# Editing a helical minibinder against a KTSC domain protein

The starting design was a 65-residue minibinder that laid its second helix across a KTSC domain-containing protein from Flavobacteriaceae. All structures were computer models, and every effect on binding was predicted from them, not measured.

Target sequence: MKNLLKYFIGIFILCLSVNTFSQEFACVELINYVKKEGREIGSVSSIQLINSSWLKKVTCYNIDGNLAVIANIKTNDYSLYGKDYIFCGITSYNWNAFNNSLYLLNSTYGELFHKYIFDYKCDCY

Starting binder: MSESEEEIEKLEKRLEELLKRRKSSGGSGGHLTEELLKLRLRYNFLRNPIRRERRRRRKRRRRRQ

The predicted pose of the binder on its target:
């Protein structure tokens, strides 16, 4: 009887810990929703990003009159594919500045992404 | 408090309520999930400009020191 109580306490502790893993699935749901319901207004393709080791594709969507950016980012060297990240509340000014070829004369796409997009990471949960 | 900040607080409460309802329903209510995702986007669209402005203010304060 007393040993069964220890198992119940351990199970409760494990159940409480499981909720933190669901946050990553919420980001996937949000990304899929934006890709499905949003209207793509522009992108920086993998060909344009061929010289970047980490930024593999950047796509801007209009959804309900607002801009969201989905960026495919390679976070480790052994993966063939990047992971999608979503950025919310991007202004048209910031998107156009990121996507403007004149800024590429003195900056990389990675630098422009950090300057104009990176601060806008969405809260997914 | 501005109107945007009041709306953000209301959205936070509504998001918490919908998350509780989705968890208690087993996580598979389609229309509940869609409402949650719409509110999450609206929350982010309102909150992210405010977070960026707060970061810029903190940078200016640090440079003055």
């Amino acid at each position: 009887m007393k040993n069964l109580l220890k198992y119940f306490i351990g199970i409760f502790i494990l159940c409480l810990s499981v909720n933190t893993f669901s946050q990553e699935f919420a980001c996937v749901e949000l990304i899929n929703y934006v890709k499905k319901e949003g209207r793509e207004i522009g992108s920086v393709s993998s060909i344009q990003l061929i010289n970047s080791s980490w930024l593999k594709k950047v796509t801007c969507y209009n959804i309900d009159g607002n801009l969201a950016v989905i960026a495919n980012i390679k976070t480790n060297d052994y993966s063939l594919y990047g992971k999608d990240y979503i950025f919310c509340g991007i202004t048209s000014y910031n998107w156009n500045a990121f996507n403007n070829s004149l800024y590429l004369l003195n900056s990389t796409y990675g630098e422009l992404f950090h300057k104009y997009i990176f601060d806008y990471k969405c809260d997914c949960y | 408090m501005s109107e945007s900040e009041e709306e953000i607080e209301k959205l936070e409460k509504r998001l918490e309520e919908l998350l509780k309802r989705r968890k208690s329903s087993g996580g598979s209510g389609g229309h509940l999930t869609e409402e949650l995702l719409k509110l999450r986007l609206r929350y982010n669209f309102l909150r992210n400009p405010i977070r960026r402005e707060r970061r810029r203010r903190r940078k200016r304060r640090r440079r003055r020191q």

Binder Leu37 and Leu41 rested against the target helix bearing Leu30 and Tyr33, while Phe45 sat among target Ile63, Ala68 and Cys88. Farther along, binder Asn44 and Asn48 hydrogen-bonded to the target's backbone, mainly in its C-terminal loop. From the binder's first helix, Arg22 reached target Glu29.

## 1. R55E

Binder Arg55 hydrogen-bonded to the backbone of target Asp119. The predicted outcome of R55E was no real change in binding. Glu55 made no lasting contact, suggesting that this peripheral bond contributed little. The starting design remained the parent sequence, the base for further edits.

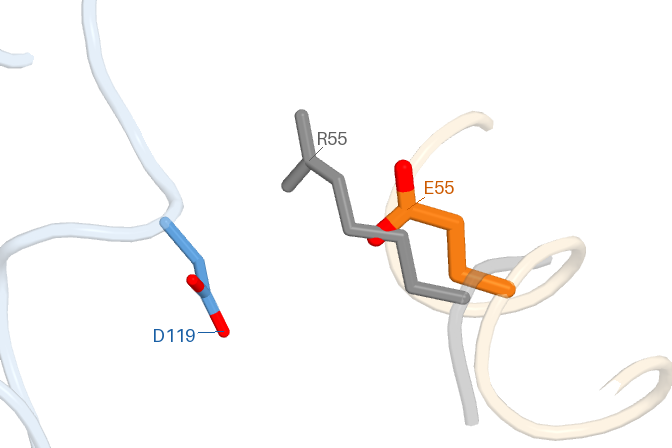
R55E beside target Asp119, with the old side chain gray, the new one orange and the target blue. Each close-up shows one of several predicted models, with close polar atoms joined by dashes; the description keeps to bonds found in a majority of the models.

## 2. L37Y/L41F

Both binder leucines touched target Leu30 and Tyr33, with Leu41 also reaching Val34 and Ile63. L37Y/L41F was predicted to be strongly affinity-reducing and was dropped. The variant could not be placed reliably on the target. Two aromatic rings may have crowded the helix contact, though their effects were not separated.

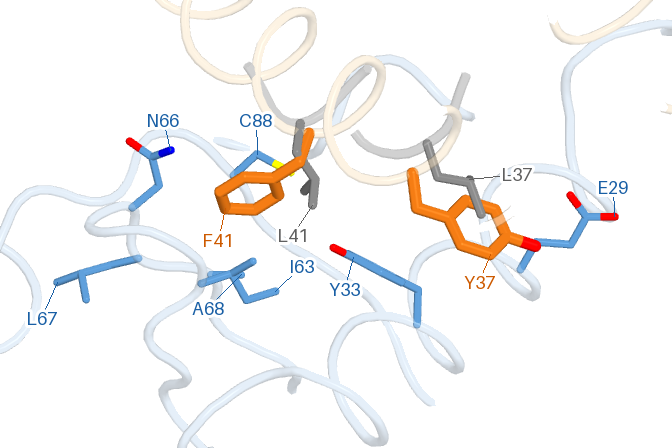
L37Y/L41F with target Glu29, Tyr33, Ile63 and nearby residues.

## 3. R22Q/F45V

Binder Arg22 formed a salt bridge with target Glu29, and Phe45 lay against Ile63, Asn66, Ala68, Cys88 and Gly89. Modelled binding for R22Q/F45V seemed weaker than for the parent sequence, which was retained. No dependable pose emerged. Losing the charge pair, the ring's broad surface, or both could explain the decline.

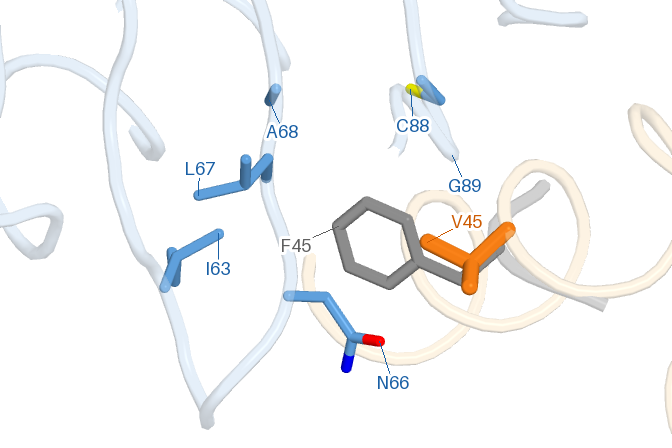
F45V laid onto the earlier design's pose, among target Ile63, Asn66, Ala68 and Cys88.

## 4. K38G/Y43W

Binder Lys38 leaned on target Tyr33, and binder Tyr43 on target Asp123. Carrying K38G/Y43W, the binder was expected to attach less firmly, so neither edit was kept. Its placement was uncertain. Glycine may have loosened the helix, or tryptophan may have fitted poorly.

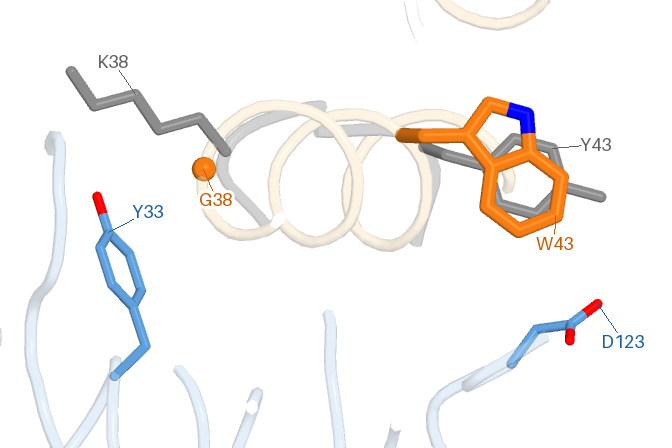
K38G/Y43W with target Tyr33 and Asp123.

## 5. R40F/Y43R

Binder Arg40 paired with target Asp123, bonded to the backbone of Tyr125 and touched Leu30 and Cys124; binder Tyr43 also met Asp123. The computed outcome of R40F/Y43R was a large loss of binding, and the parent sequence stood. The new contacts were unresolved. Phenylalanine cannot supply arginine's polar bonds, and an arginine one turn away perhaps could not compensate.

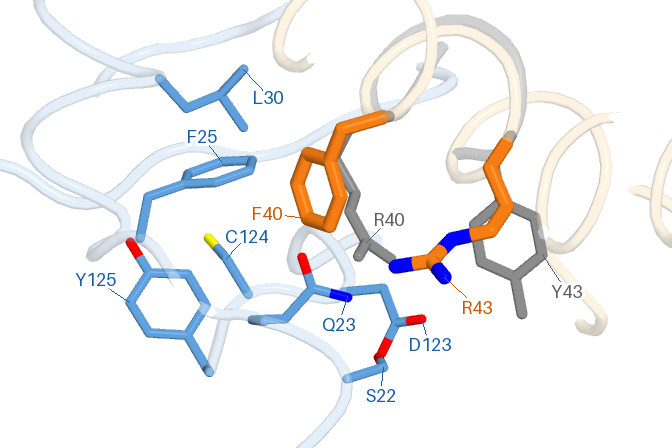
R40F/Y43R near target Phe25, Leu30, Asp123 and Tyr125.

## 6. R22N/F45Y

Binder Arg22 bridged to target Glu29, while Phe45 covered the patch around target Ala68. R22N/F45Y was predicted to reduce affinity sharply and was discarded. The model settled on no trustworthy arrangement. The lost charge or an added hydroxyl on a largely nonpolar patch might have been responsible.

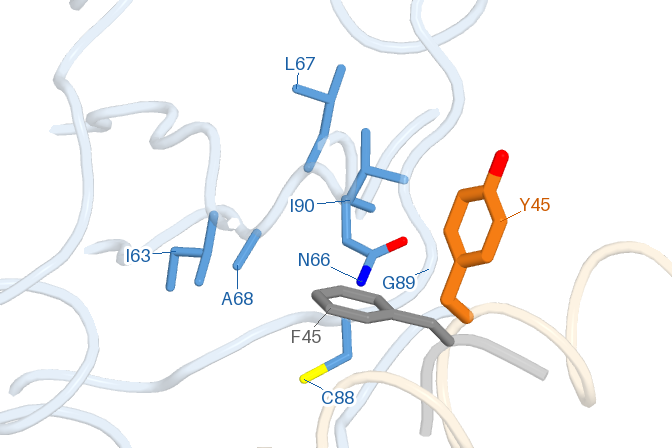
F45Y among target Ile63, Asn66, Ala68, Cys88 and Ile90.

## 7. E16D/N48Q

Binder Glu16, in the first helix, had no stable target contact; Asn48 bonded to the backbones of target Cys88, Tyr120 and Lys121. Predicted binding strength for E16D/N48Q was higher, and this variant became the parent sequence.

Gln48 kept those bonds and added packing against Cys88 and Gly89, while binder Arg55 settled against target Asp119. Asp16 still made no steady contact. Glutamine's extra reach was therefore a plausible cause, although it was not tested alone.

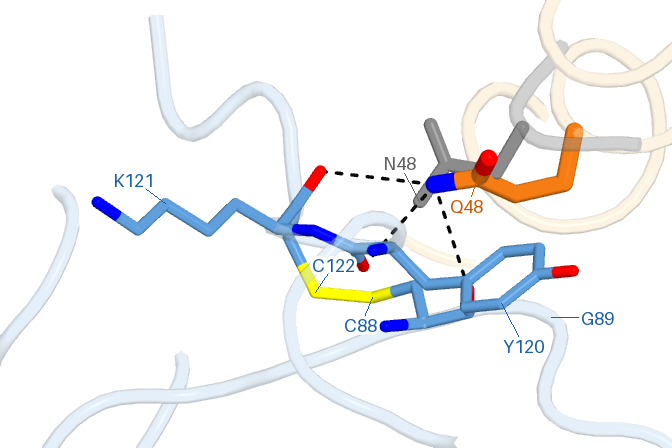
N48Q with target Cys88, Gly89, Tyr120, Lys121 and Cys122.

## 8. R52A

Binder Arg52 lay against target Tyr120. With R52A, the binder was expected to attach more firmly, and the edit was carried forward.

Ala52 touched both Asp119 and Tyr120, and binder Pro49 met target Gly89. Binder Gln48 gained packing on Lys121 and Cys122 but gave up its Gly89 contact and its bonds to Cys88 and Tyr120. A small, helix-friendly side chain probably let this stretch sit more snugly on the loop.

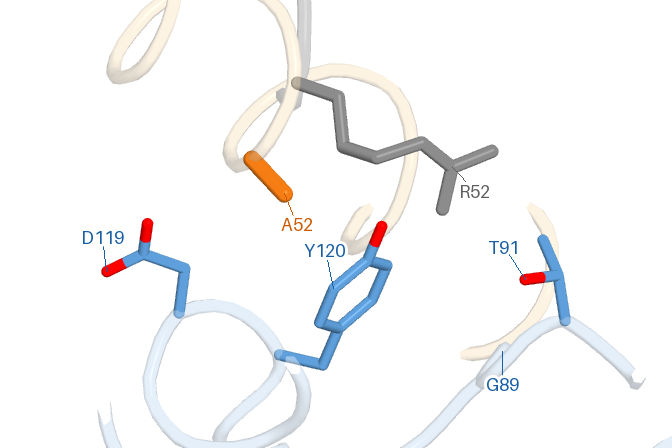
R52A near target Gly89, Thr91, Asp119 and Tyr120.

## 9. N44S/F45I

Binder Asn44 touched target Cys88, Cys122 and Asp123, bonding to the Asp123 backbone; Phe45 covered the adjacent patch. The predicted outcome of N44S/F45I was a large loss of binding, so both edits were left behind. Ser44 preserved asparagine's contacts, but Ile45 reached only Asn66 and Gly89. Reduced nonpolar packing seemed the likelier cause, without clearing serine.

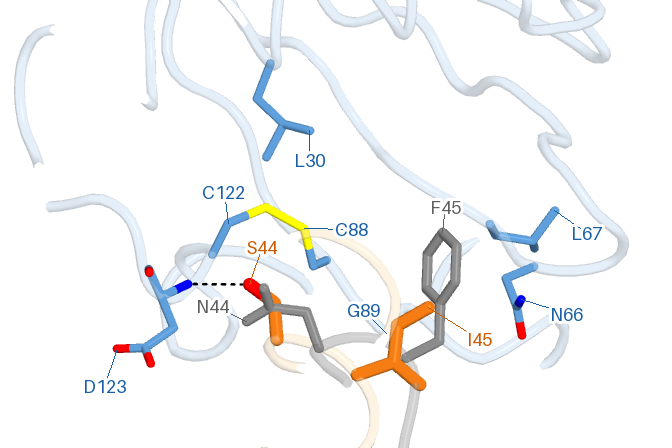
N44S/F45I with target Asn66, Cys88, Gly89, Cys122 and Asp123.

## 10. F45Y/K59E

Binder Phe45 contacted the target's Ile63, Ala68 and Cys88 patch, and Lys59 formed a salt bridge with target Asp119. F45Y/K59E was computed to be strongly affinity-reducing and was not adopted. Tyr45 retained only Asn66 and Gly89, and Glu59 had no steady partner. A poorly accommodated hydroxyl and charge repulsion could both have contributed.

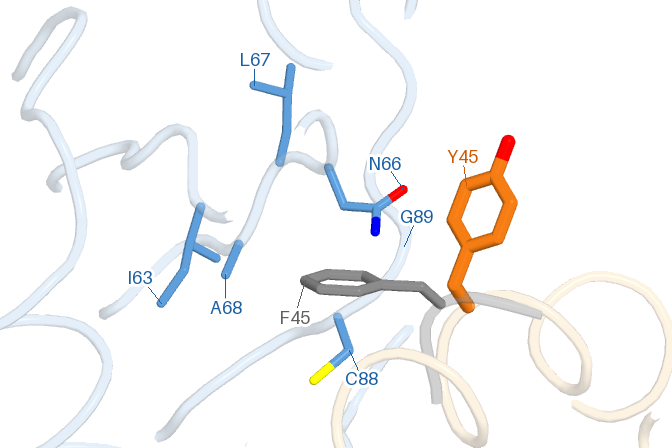
F45Y beside target Ile63, Asn66, Ala68, Cys88 and Gly89.

## 11. A52L

Binder Ala52 sat against target Asp119 and Tyr120. Modelled binding for A52L seemed weaker than for the parent sequence, so alanine stayed. Leucine touched the same residues, but binder Phe45 lost target Ala68, and Gln48 traded some packing for backbone bonds. The extra bulk may have nudged the helix out of its close fit.

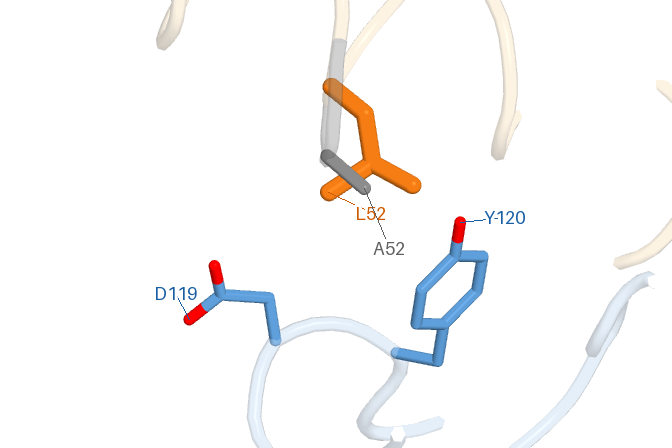
A52L with target Asp119 and Tyr120.

## 12. E34Y/L37A

Binder Glu34 only grazed target Tyr33, while Leu37 contacted Glu29, Leu30 and Tyr33. Carrying E34Y/L37A, the binder was predicted to attach more firmly, making this the new parent sequence.

Tyr34 lay against target Tyr33 and Glu37, and binder Ala37 kept only Tyr33. In the first helix, Glu12 and Leu15 picked up target Tyr125 as binder Arg40 released it. Tyrosine may have added surface and removed repulsion near target Glu37, while alanine may have allowed the helices to resettle. Neither effect was isolated.

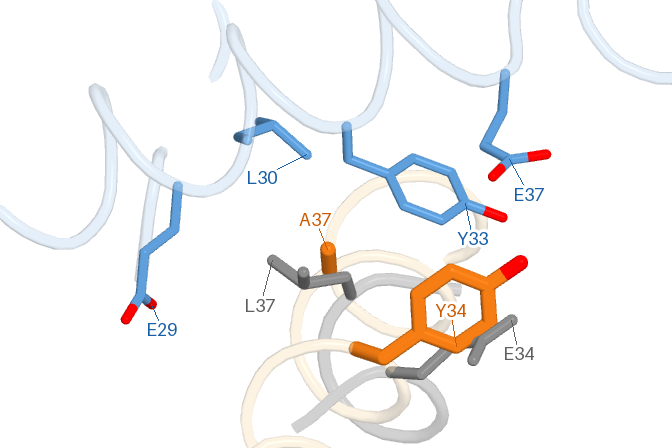
E34Y/L37A with target Glu29, Leu30, Tyr33 and Glu37.

## 13. E12Y/L15H

Binder Glu12 and Leu15 both touched target Tyr125, with Glu12 also bonding to it through its own backbone. The computed outcome of E12Y/L15H was a large loss of binding, and the pair was rejected. His15 still met Tyr125, but Tyr12 made no lasting contact, and binder Asp16 lost a hydrogen bond to Tyr125. The edits probably disturbed the cradle around that terminal residue.

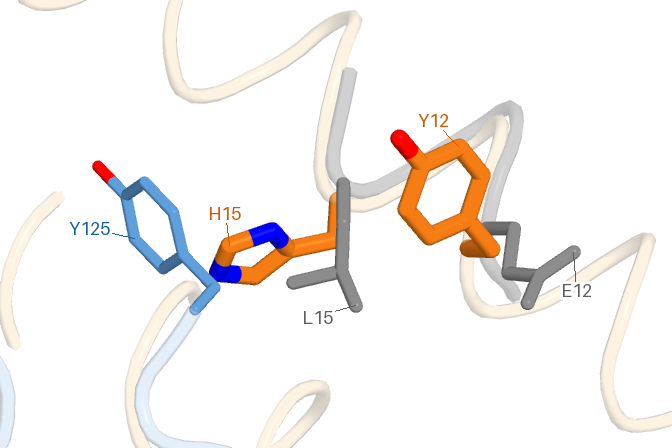
E12Y/L15H beside target Tyr125.

## 14. A37Y/A52V

Binder Ala37 touched target Tyr33, and Ala52 touched Asp119 and Tyr120. A37Y/A52V was predicted to lower affinity greatly, so both alanines remained. Tyr37 hydrogen-bonded to target Glu29 and reached Leu30, and Val52 kept alanine's partners, but binder Glu12 and Asp16 lost their bonds to Tyr125. Bulk at either site may have displaced the first helix, outweighing the local gains.

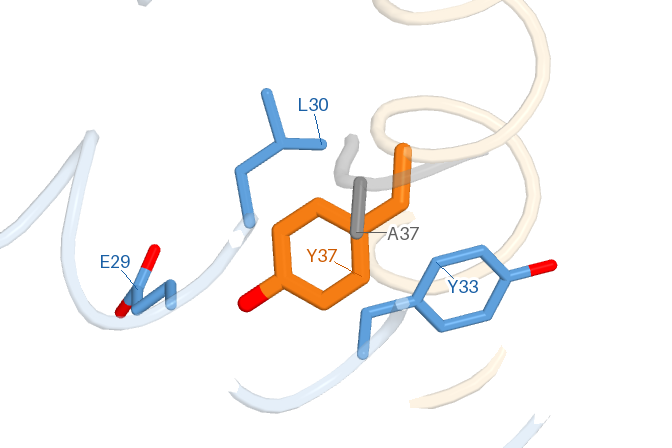
A37Y with target Glu29, Leu30 and Tyr33.

## 15. L41F

Binder Leu41 nestled among target Leu30, Tyr33, Val34 and Ile63. Predicted binding strength for L41F seemed about level with the parent sequence, which was kept. Phe41 added target Asn66, while binder Phe45 lost Leu67, Ala68 and Cys88, perhaps an even trade. This tolerance cast suspicion on L37Y in variant 2, although the surrounding sequence had since changed.

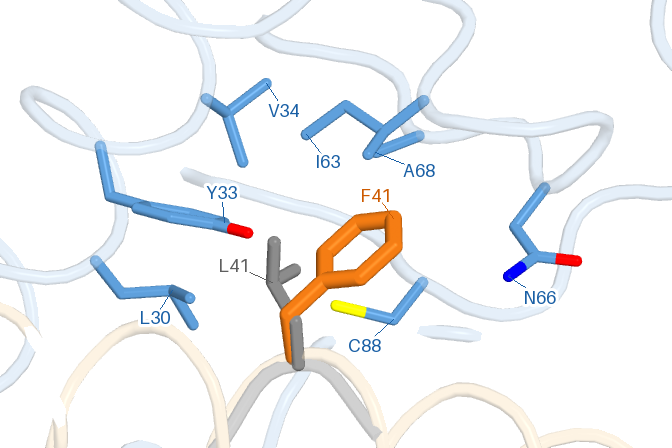
L41F among target Leu30, Tyr33, Val34, Ile63 and Asn66.

## 16. P49E/A52R

Binder Pro49 touched target Gly89 and Tyr120, and Ala52 touched Asp119 and Tyr120. With P49E/A52R, the binder was expected to attach about as firmly, and the parent sequence was unchanged. Glu49 had no steady contact, whereas Arg52 bonded to the Gly89 backbone and met target Thr91. These different partners may have offset the lost packing, so a long residue at 52 was not always costly.

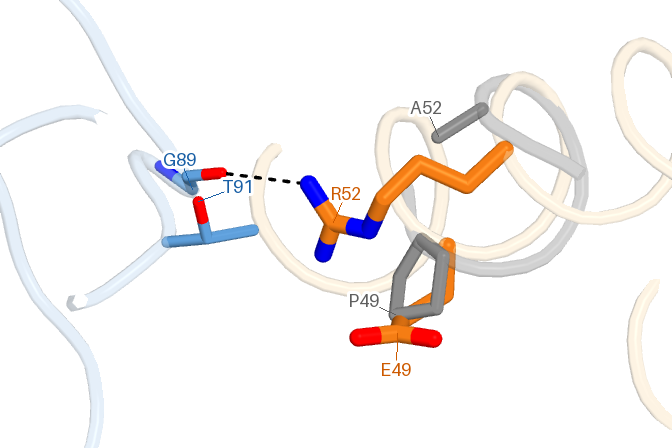
P49E/A52R near target Gly89 and Thr91, with the old binder laid onto the new pose.

## The final design and what the target wants

The best design carried E16D/E34Y/L37A/N48Q/R52A. It was predicted to bind far better than the start, with a confidently modelled interface.

Final binder: MSESEEEIEKLEKRLDELLKRRKSSGGSGGHLTYELAKLRLRYNFLRQPIRAERRRRRKRRRRRQ

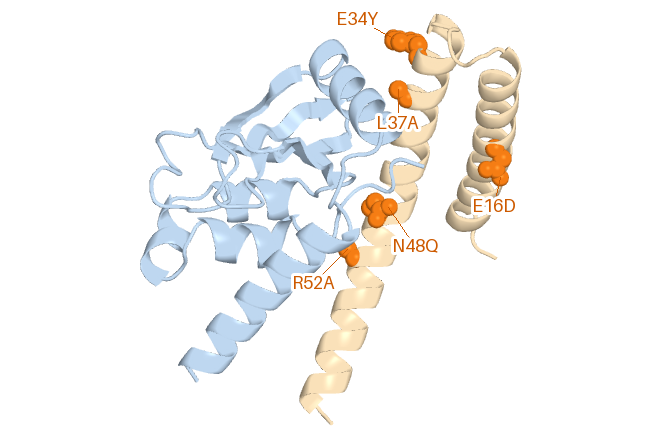
The final complex, with the target pale blue, the binder pale orange and side chains that differ from the start as orange spheres.

The predictions favored a nonpolar core on the binder's second helix: leucine or phenylalanine at 41, and phenylalanine at 45 against target Ile63, Ala68 and Cys88. Every variant replacing Phe45 fared worse, though each carried a second edit. Beside this core, the favored design used Asn44 to bond to the target backbone and Gln48 to lie along the C-terminal loop.

On the flanks, the predictions favored aromatic Tyr34 together with small Ala37 against the target helix, and alanine at 52 against the loop. Binder Glu12, Leu15, Asp16 and Leu19 cradled target Tyr125. Positive side chains met the target's acids: Arg22 and Arg40 at Glu29, Arg47 at Asp123, and Lys59 at Asp119.

The predictions argued against leucine at binder position 52. Less directly, through paired edits, they also argued against valine there, tyrosine at 37, glycine at 38, replacing Tyr43, removing the positive charge at 22, 40 or 59, and disturbing the cradle around target Tyr125.